Student: The target is a DUF3168 domain-containing protein, with this sequence: MMDAQQSLFTGLKMKIEALGLSVYDGGMPSEDEPYPFVYLADNTMRDMMVKGSGIGTVSQNIHVWQNDSKKRGTLSRIAAEVMEVCREFEEYGGTGYTLRSLSQKIISDNSTAEPLMHAIIEAEYYYS

The starting minibinder is: NDEEEIREEVRRRIREQYESDFSDEELEVLFRAADQWLESGLSPEQTMSAAESALFPVKRQFRQ

This is the structural model for those sequences.
């Protein structure tokens, strides 16, 4: 219960890695060619005051980066696979999760010299 | 106006969090990206999350 944030983070990381994707969560990718890569941002938790249990919500932001605008279809497929992991995620480490909301936004990022594609996925769960 | 206030607050948060590890030039890239993300409809919290995810793309730009 006290580790609902850690269980979500770790469980999602493992399931996404099982897709064959590189997942990062605080360190920089080693050099070479890390694209496409997934970044798991810090998650947020909101407790509800319920007697006898730790019930609340936890959200995980998931970012997918791709370095070639010609590969937008590939980014969309990766984002869809990650979304499916989120939809199927129901339990890790003794904590149960029920999906409350799931969203995706894909953005072309033209602020850098290299054109990049960026998918932002937000998954929010009730946990128990 | 409210949009300018939000943009400036996000920029301030980015500078506060990353100024010790990033040059002024790298921070400027993050600021421009954050402005675009907010304009695209991301919330301030989503924008901060996106900035965290963008550290490698930004750093790579300046390695050449």
């Amino acid at each position: 219960m006290m580790d609902a944030q850690q269980s979500l983070f770790t469980g999602l990381k493992m399931k996404i890695e099982a897709l064959g994707l590189s997942v990062y969560d605080g360190g920089m990718p080693s050099e070479d060619e890390p694209y496409p890569f997934v970044y798991l941002a810090d998650n947020t938790m909101r407790d509800m005051m319920v007697k006898g249990s730790g019930i609340g919500t936890v959200s995980q932001n998931i970012h997918v980066w791709q370095n070639d605008s010609k590969k937008r279809g590939t980014l969309s497929r990766i984002a869809a696979e990650v979304m499916e992991v989120c939809r199927e995620f129901e339990e890790y480490g003794g904590t149960g999760y029920t999906l409350r909301s799931l969203s995706q936004k894909i953005i072309s990022d033209n602020s850098t010299a290299e054109p990049l594609m960026h998918a932002i996925i937000e998954a929010e769960y009730y946990y128990s | 106006n409210d949009e300018e206030e939000i943009r400036e607050e996000v920029r301030r948060r980015i500078r506060e969090q990353y100024e010790s590890d990033f040059s002024d030039e790298e921070l400027e890239v993050l600021f421009r990206a954050a402005d675009q993300w907010l304009e695209s409809g991301l919330s301030p919290e989503q924008t901060m999350s996106a900035a965290e995810s963008a550290l490698f793309p930004v750093k790579r730009q300046f390695r050449q």

Tutor: Every structure and outcome here is a computed prediction, and none has been confirmed by experiment.

Student: Binder Q36, in helix 2, grazes target D109, N110 and S111. Is the target predicted to be bound less tightly after Q36Y?

Tutor: No, about equally tightly, so the starting sequence remains our working design. The tyrosine hydrogen-bonds to the backbone of target S108, while binder F56 loses its packing on target F37. The gain and loss may offset each other.

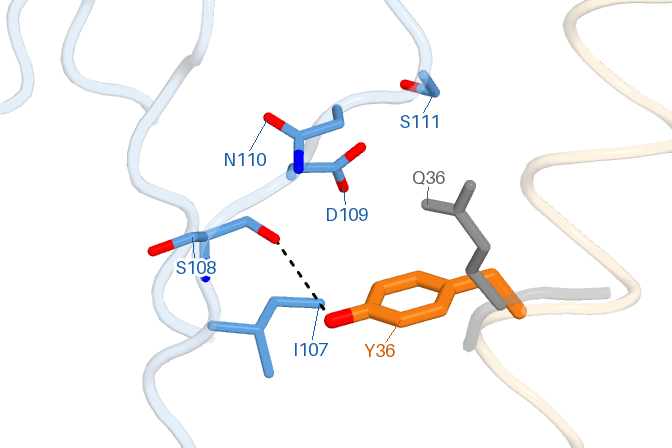
Q36Y beside target S108 to S111, with the old side chain gray, the new one orange and the target's residues blue. Here and below, any dashes link polar atoms that lie close in one sampled model; only those that persist from model to model count as bonds in the text.

Student: Binder S40 makes a backbone hydrogen bond to target K105, loop residue L42 packs on target K105, I107 and I120, and binder R63 brushes target E31. Comment on whether S40D, L42M and R63N together favour or disfavour binding.

Tutor: They are predicted to disfavour it and are dropped. The variant has no reliable placement on the target, so I can't describe new contacts or single out a substitution.

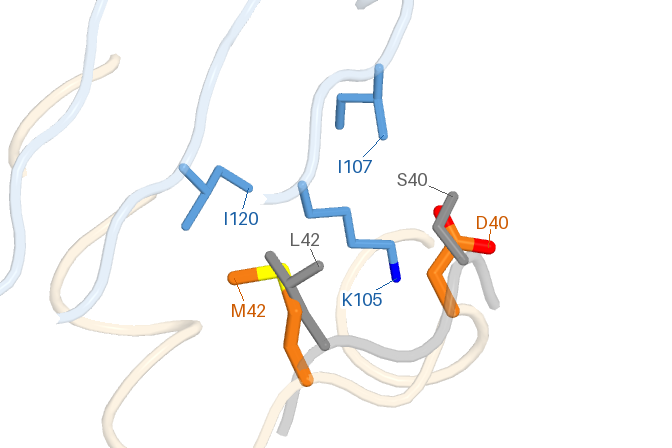
L42M and S40D near target K105, I107 and I120.

Student: Binder R32 lies lightly against target S111, W37 packs on target I107, and R60 forms salt bridges with target E33 and E114. Would the R32Y, W37E, R60F variant bind less well than the working design?

Tutor: Yes, far less well in the prediction, and its position becomes uncertain. Putting a carboxylate beside an isoleucine and removing the salt bridges could both be costly, but their effects aren't separable.

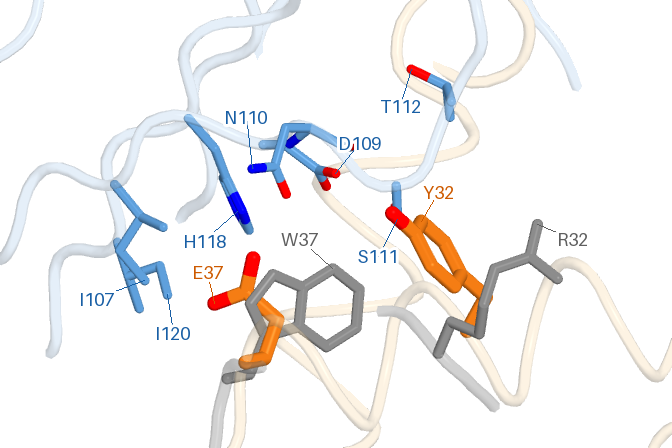
W37E and R32Y, laid onto the earlier design's pose, near target I107, S111 and I120.

Student: Binder V29, in helix 2, just reaches target S111 and T112. Does V29A reduce the predicted affinity?

Tutor: No, it leaves it about as is, and we keep valine. Alanine still skims target S111, suggesting that this edge position contributes little.

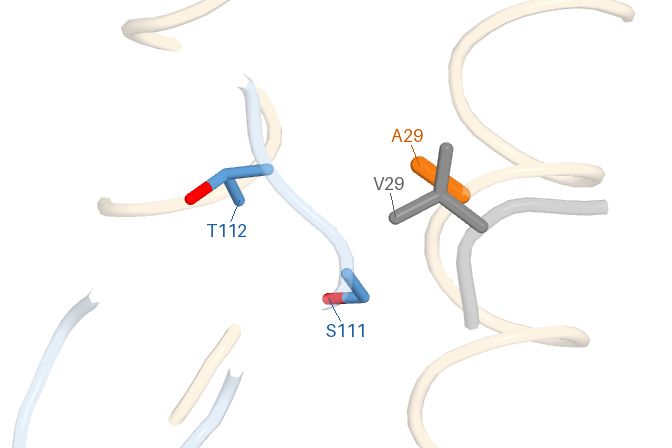
V29A beside target S111 and T112.

Student: Binder L42 rests on target K105, I107 and I120, and A50, in helix 3, is just within reach of target H63, W65 and H118. Would L42F with A50L strengthen the grip?

Tutor: No, the modelled grip weakens greatly, and no dependable arrangement emerges. Both side chains grow, so crowding against the target's strands is plausible at either site.

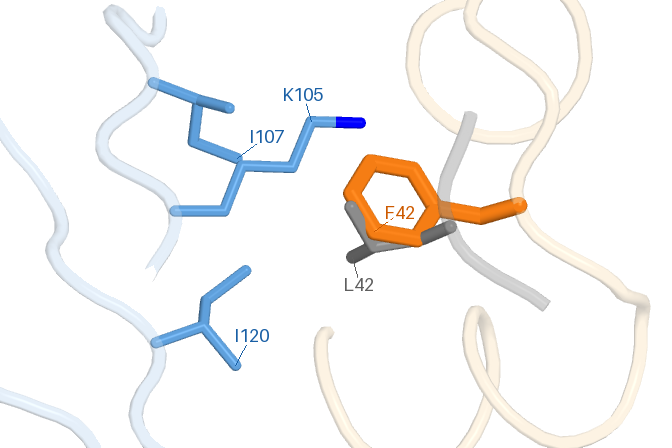
L42F near target K105, I107 and I120.

Student: Binder E52, in helix 3, hydrogen-bonds to target Y39, packs on Y39 and A41, and sits near the like charge of target D42. Is E52H expected to enhance or reduce affinity?

Tutor: It is expected to reduce it, so glutamate stays. The binder can't be placed with confidence. Removing the like charge evidently isn't enough, and perhaps a ring fits poorly beside target Y39.

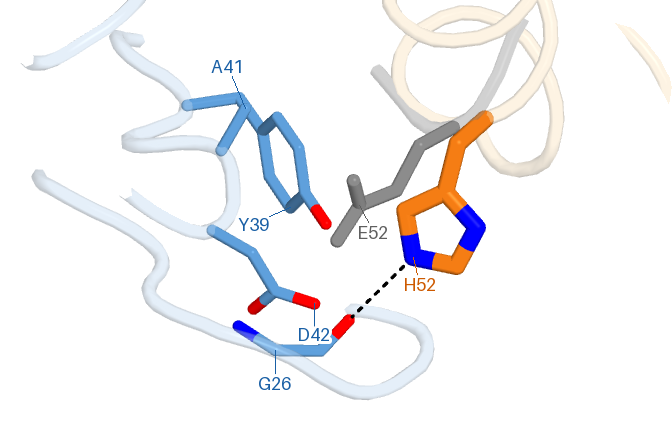
E52H near target Y39, A41 and D42.

Student: Take that same glutamate, against target Y39 and close to D42. Is the target bound less tightly after E52R?

Tutor: Yes, less tightly by prediction, again without a trustworthy pose. Arginine could in principle pair with target D42, but its length may not suit the space. Charge complementarity alone is a poor guide here.

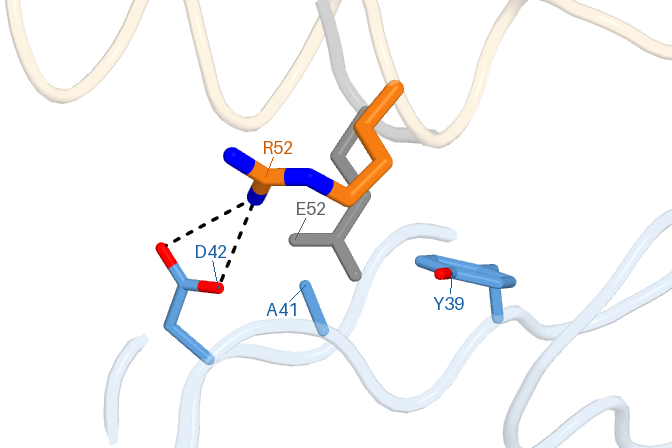
E52R near target Y39, A41 and D42.

Student: Binder A33 grazes target S111, P57 packs on target F37, W65 and L116, and R60 pairs with target E33 and E114. Do A33Q, P57I and R60Y favour or disfavour binding?

Tutor: The prediction is that they disfavour it, so none is kept. The complex is too uncertain to read. Disturbing proline's fit among hydrophobic residues or losing arginine's charge might matter, but neither is isolated.

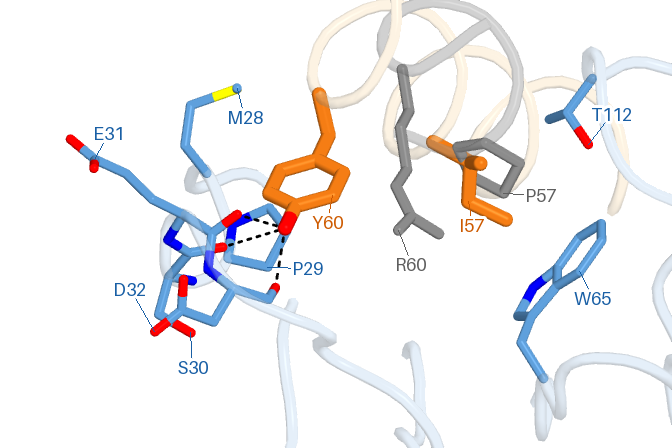
P57I and R60Y near target M28, P29, E31 and W65.

Student: Binder W37, in helix 2, packs on target I107. Would the W37V variant bind less well than the working design?

Tutor: No, it is predicted to bind better, and W37V joins the working design. Valine packs on target I120. Binder R32 now packs on target S111 and hydrogen-bonds to its backbone, and binder Q36 packs on target D109. Meanwhile binder E52 loses its hydrogen bond to target Y39 and its contact with A41, but moves clear of D42. I infer that a smaller hydrophobic side chain lets helix 2 settle closer.

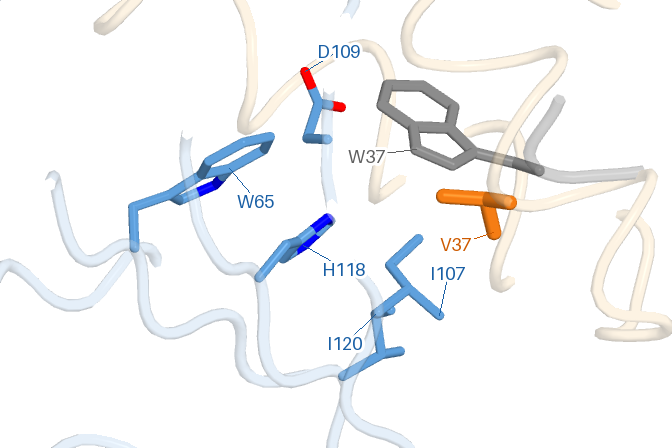
W37V near target I107, D109, H118 and I120.

Student: Binder S53, in helix 3, packs on target Y39, H63 and W65 and hydrogen-bonds to W65. Does S53F reduce affinity?

Tutor: Yes, predicted affinity falls sharply, with no convincing pose. Serine seems to occupy a tight space among those rings, where phenylalanine would add bulk and remove a hydroxyl.

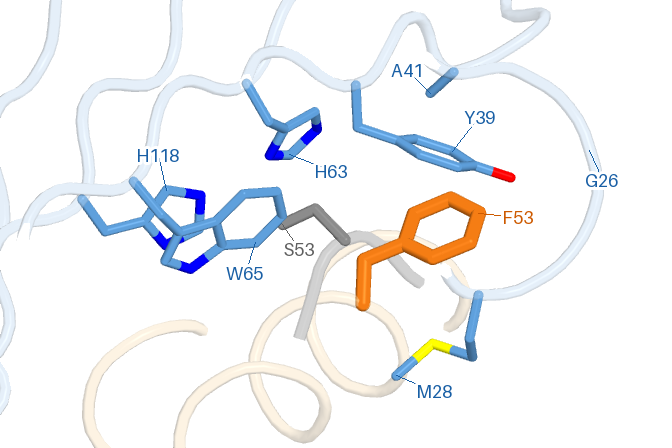
S53F among target Y39, H63, W65 and H118.

Student: Binder A50 makes only glancing contact with target H63, W65 and H118. Would A50V strengthen the grip?

Tutor: No, the computed grip is much weaker. Valine does pack on target H63, H118 and I120, but binder F56 loses the contacts it has in the working design with target G27 and M28. The extra bulk may wedge helix 3 out of position, so added local packing can mislead.

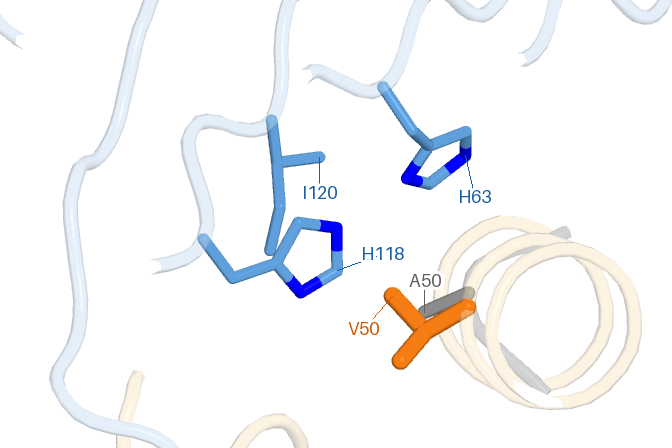
A50V against target H63, H118 and I120.

Student: Binder L42 now packs on target K105 and I120. Is L42K expected to be affinity-enhancing or affinity-reducing?

Tutor: Expected to be strongly reducing. Lysine forms a salt bridge with target E122 but gives up leucine's packing. Binder S49 comes off target N61, and binder F56 trades target G27 and M28 for E33. The salt bridge apparently can't compensate for the lost hydrophobic fit.

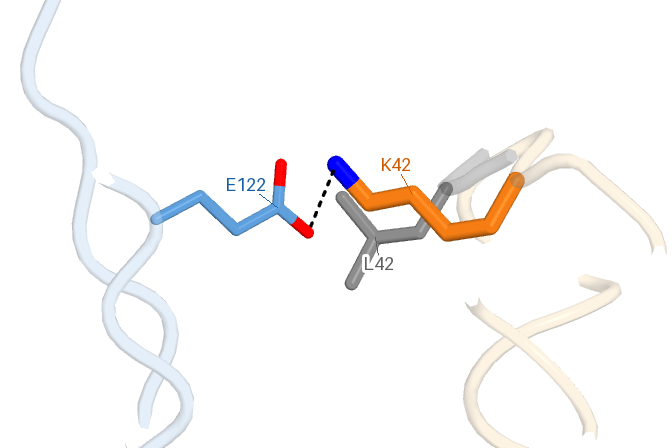
L42K and target E122, with the old binder laid onto the new pose.

Student: In helix 3, binder A54 packs on target W65, and F56 on target Y24, G27, M28, P29, F37 and Y39. Is the target bound less tightly after A54G with F56V?

Tutor: Yes, the model has it bound less tightly, and both are set aside. Glycine hardly reaches target W65, and valine retains only target P29 and F37. Reduced packing could explain it, as could glycine's tendency to loosen a helix, but the pair doesn't show which substitution is responsible.

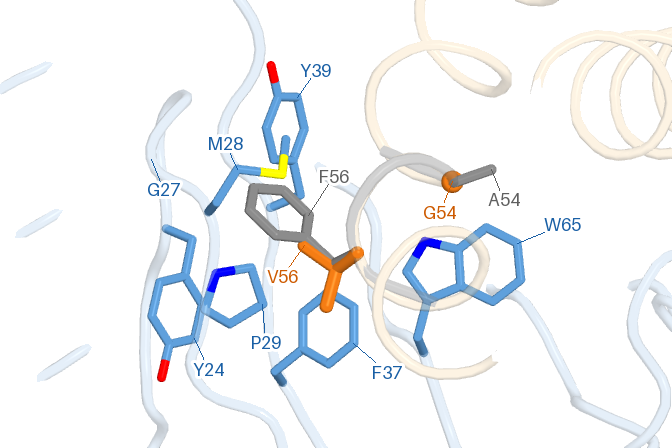
F56V and A54G near target M28, P29, F37, Y39 and W65.

Student: Binder V37 packs on target I120, E45 skims target T44, R46 and N61, and S53 nestles among target Y39, H63 and W65. Comment on V37I, E45Q and S53L together.

Tutor: They heavily disfavour predicted binding and leave the pose unresolved. Leucine crowding position 53 would agree with the S53F result, though the other substitutions may contribute.

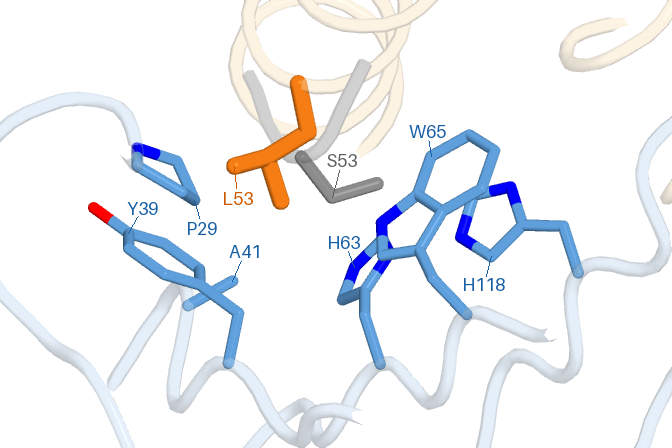
S53L among target Y39, H63, W65 and H118.

Student: Binder R32 packs on and hydrogen-bonds to target S111, S40 does both with target K105, and E52 packs on target Y39. Would the R32S, S40D, E52I variant bind less well?

Tutor: Yes, it is expected to bind much less well, and the model finds no firm placement. Serine probably can't match arginine's reach. S40D has also appeared in another unfavourable combination, but never alone, so its role stays uncertain.

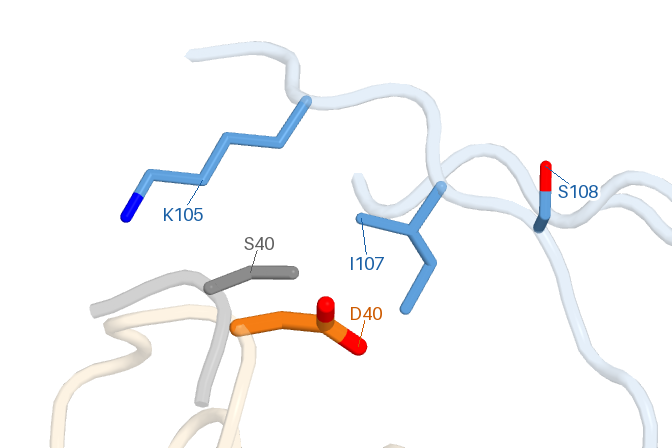
S40D near target K105, I107 and S108.

Student: Binder R32 holds target S111, S53 bonds to target W65, and F56 covers a patch including target M28, P29 and F37. Do R32Q, S53E and F56E reduce affinity?

Tutor: Yes, severely, according to the prediction. There is no reliable structure to inspect, but burying carboxylates against a largely aromatic surface would probably be expensive, since they must shed their water.

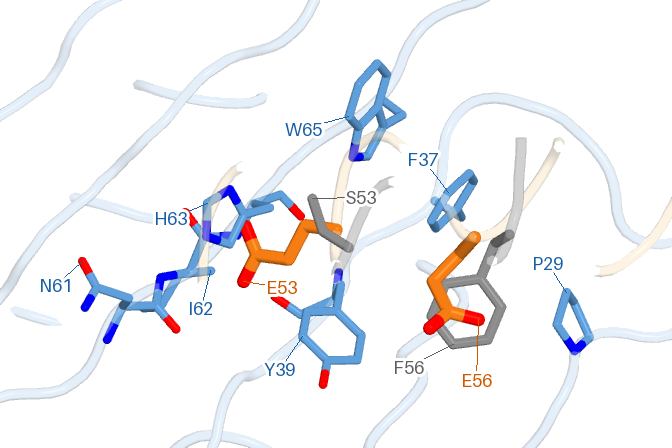
S53E and F56E, laid onto the earlier design's pose, near target F37, Y39, H63 and W65.

Student: Binder A33, in helix 2, brushes target D109 and S111, while E52 packs on target Y39. Would A33H with E52Q strengthen the grip?

Tutor: Yes, predicted binding strengthens, and both enter the working design. Histidine packs on target W65 and hydrogen-bonds to D109 and H118. Glutamine packs on and hydrogen-bonds to target Y39, keeping glutamate's shape without its charge. Binder S40 gains target I107, and S53 gains a backbone hydrogen bond to target W65 but loses packing there. Binder Q36 and F56 also leave target D109 and Y24, respectively. The new hydrogen bonds may explain the gain, though I can't divide the credit.

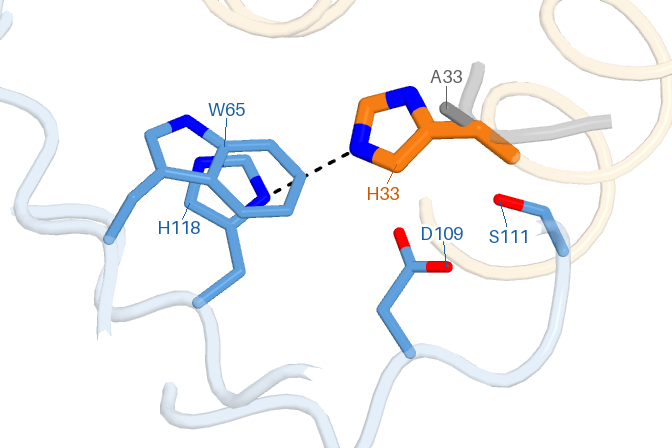
A33H near target W65, D109, S111 and H118.

Student: Binder H33 now lies on target W65 and bonds to D109 and H118. Is H33S expected to enhance or reduce affinity?

Tutor: Expected to enhance it, so serine is carried forward. It keeps only the hydrogen bond to target D109. Binder Q36 and S53 regain their packing on target D109 and W65, respectively, while binder S40 loses packing on target K105. A small donor probably supplies the useful bond and leaves its neighbours more room.

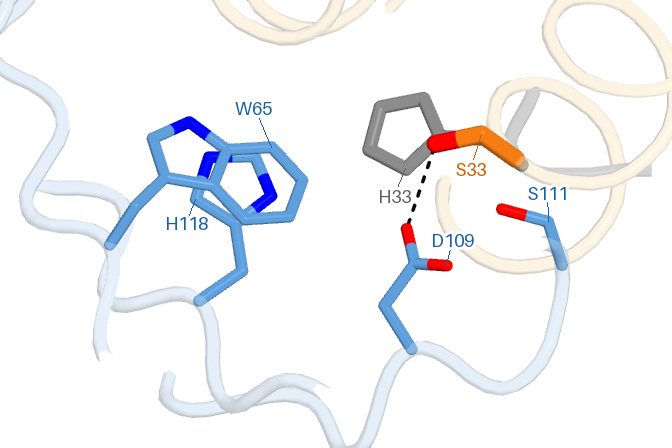
H33S near target W65, D109, S111 and H118.

Student: Binder S40 makes a backbone hydrogen bond to target K105 and packs on I107. Binder F56 packs on target P29, Y35 and F37, and K59 on target M28. Is the target bound less tightly after S40A, F56V and K59R?

Tutor: No, more tightly in the prediction, and all are kept. Alanine preserves the backbone bond, which needs no hydroxyl. Valine packs on target P29, E33, F37 and Y39, while arginine only grazes target M28. Binder R60 gains packing on target Y35, and S53 loses its backbone bond to target W65. These contacts don't clearly explain the gain. F56V also appeared in the unfavourable pair with A54G, so either glycine was the problem or valine's effect depends on its surroundings.

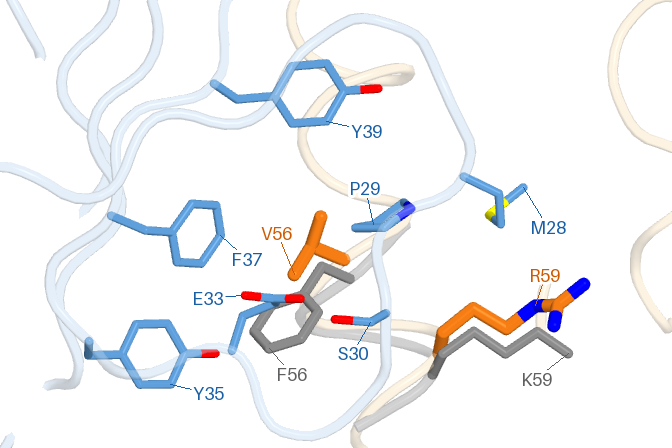
F56V and K59R near target M28, P29, E33, F37 and Y39.

Student: Which design is best overall?

Tutor: This latest one, carrying A33S, W37V, S40A, E52Q, F56V and K59R. It is predicted to bind far better than the start, with a confidently modelled interface. Its sequence is: NDEEEIREEVRRRIREQYESDFSDEELEVLFRSADQVLEAGLSPEQTMSAAQSALVPVRRQFRQ

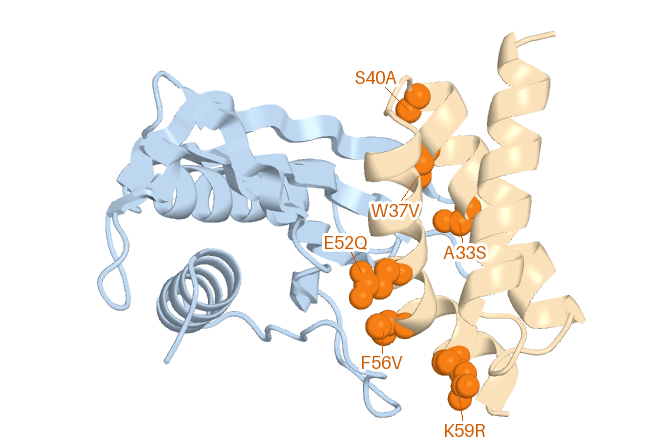
The whole final complex, with the target pale blue, the binder pale orange and the side chains that differ from the start as orange spheres.

Student: What does this target want from a binder?

Tutor: The predictions favour compact side chains against its strands. On binder helix 3, that means small residues at 50 and 53, facing target H63 and W65, with serine at 53 hydrogen-bonding to W65. The best design also has A54 and P57 on target W65, a hydrophobic residue at 56 over target P29 and F37, neutral Q52 on target Y39, and R60 by target E33, though none of these was shown to help on its own.

On helix 2, they favour a small hydrophobic residue at 37 against target I107 and I120, and a small donor at 33 for target D109. Binder R32 reaches target S111, the backbone at 40 bonds to target K105, and loop residue L42 covers target I120. Positions 29 and 36 appear more tolerant.

The predictions argue against bulk at binder positions 50 and 53, histidine or arginine at 52, lysine at 42, and probably acidic side chains on the hydrophobic patches. An extra contact seems worthwhile only when the rest of the interface can stay seated.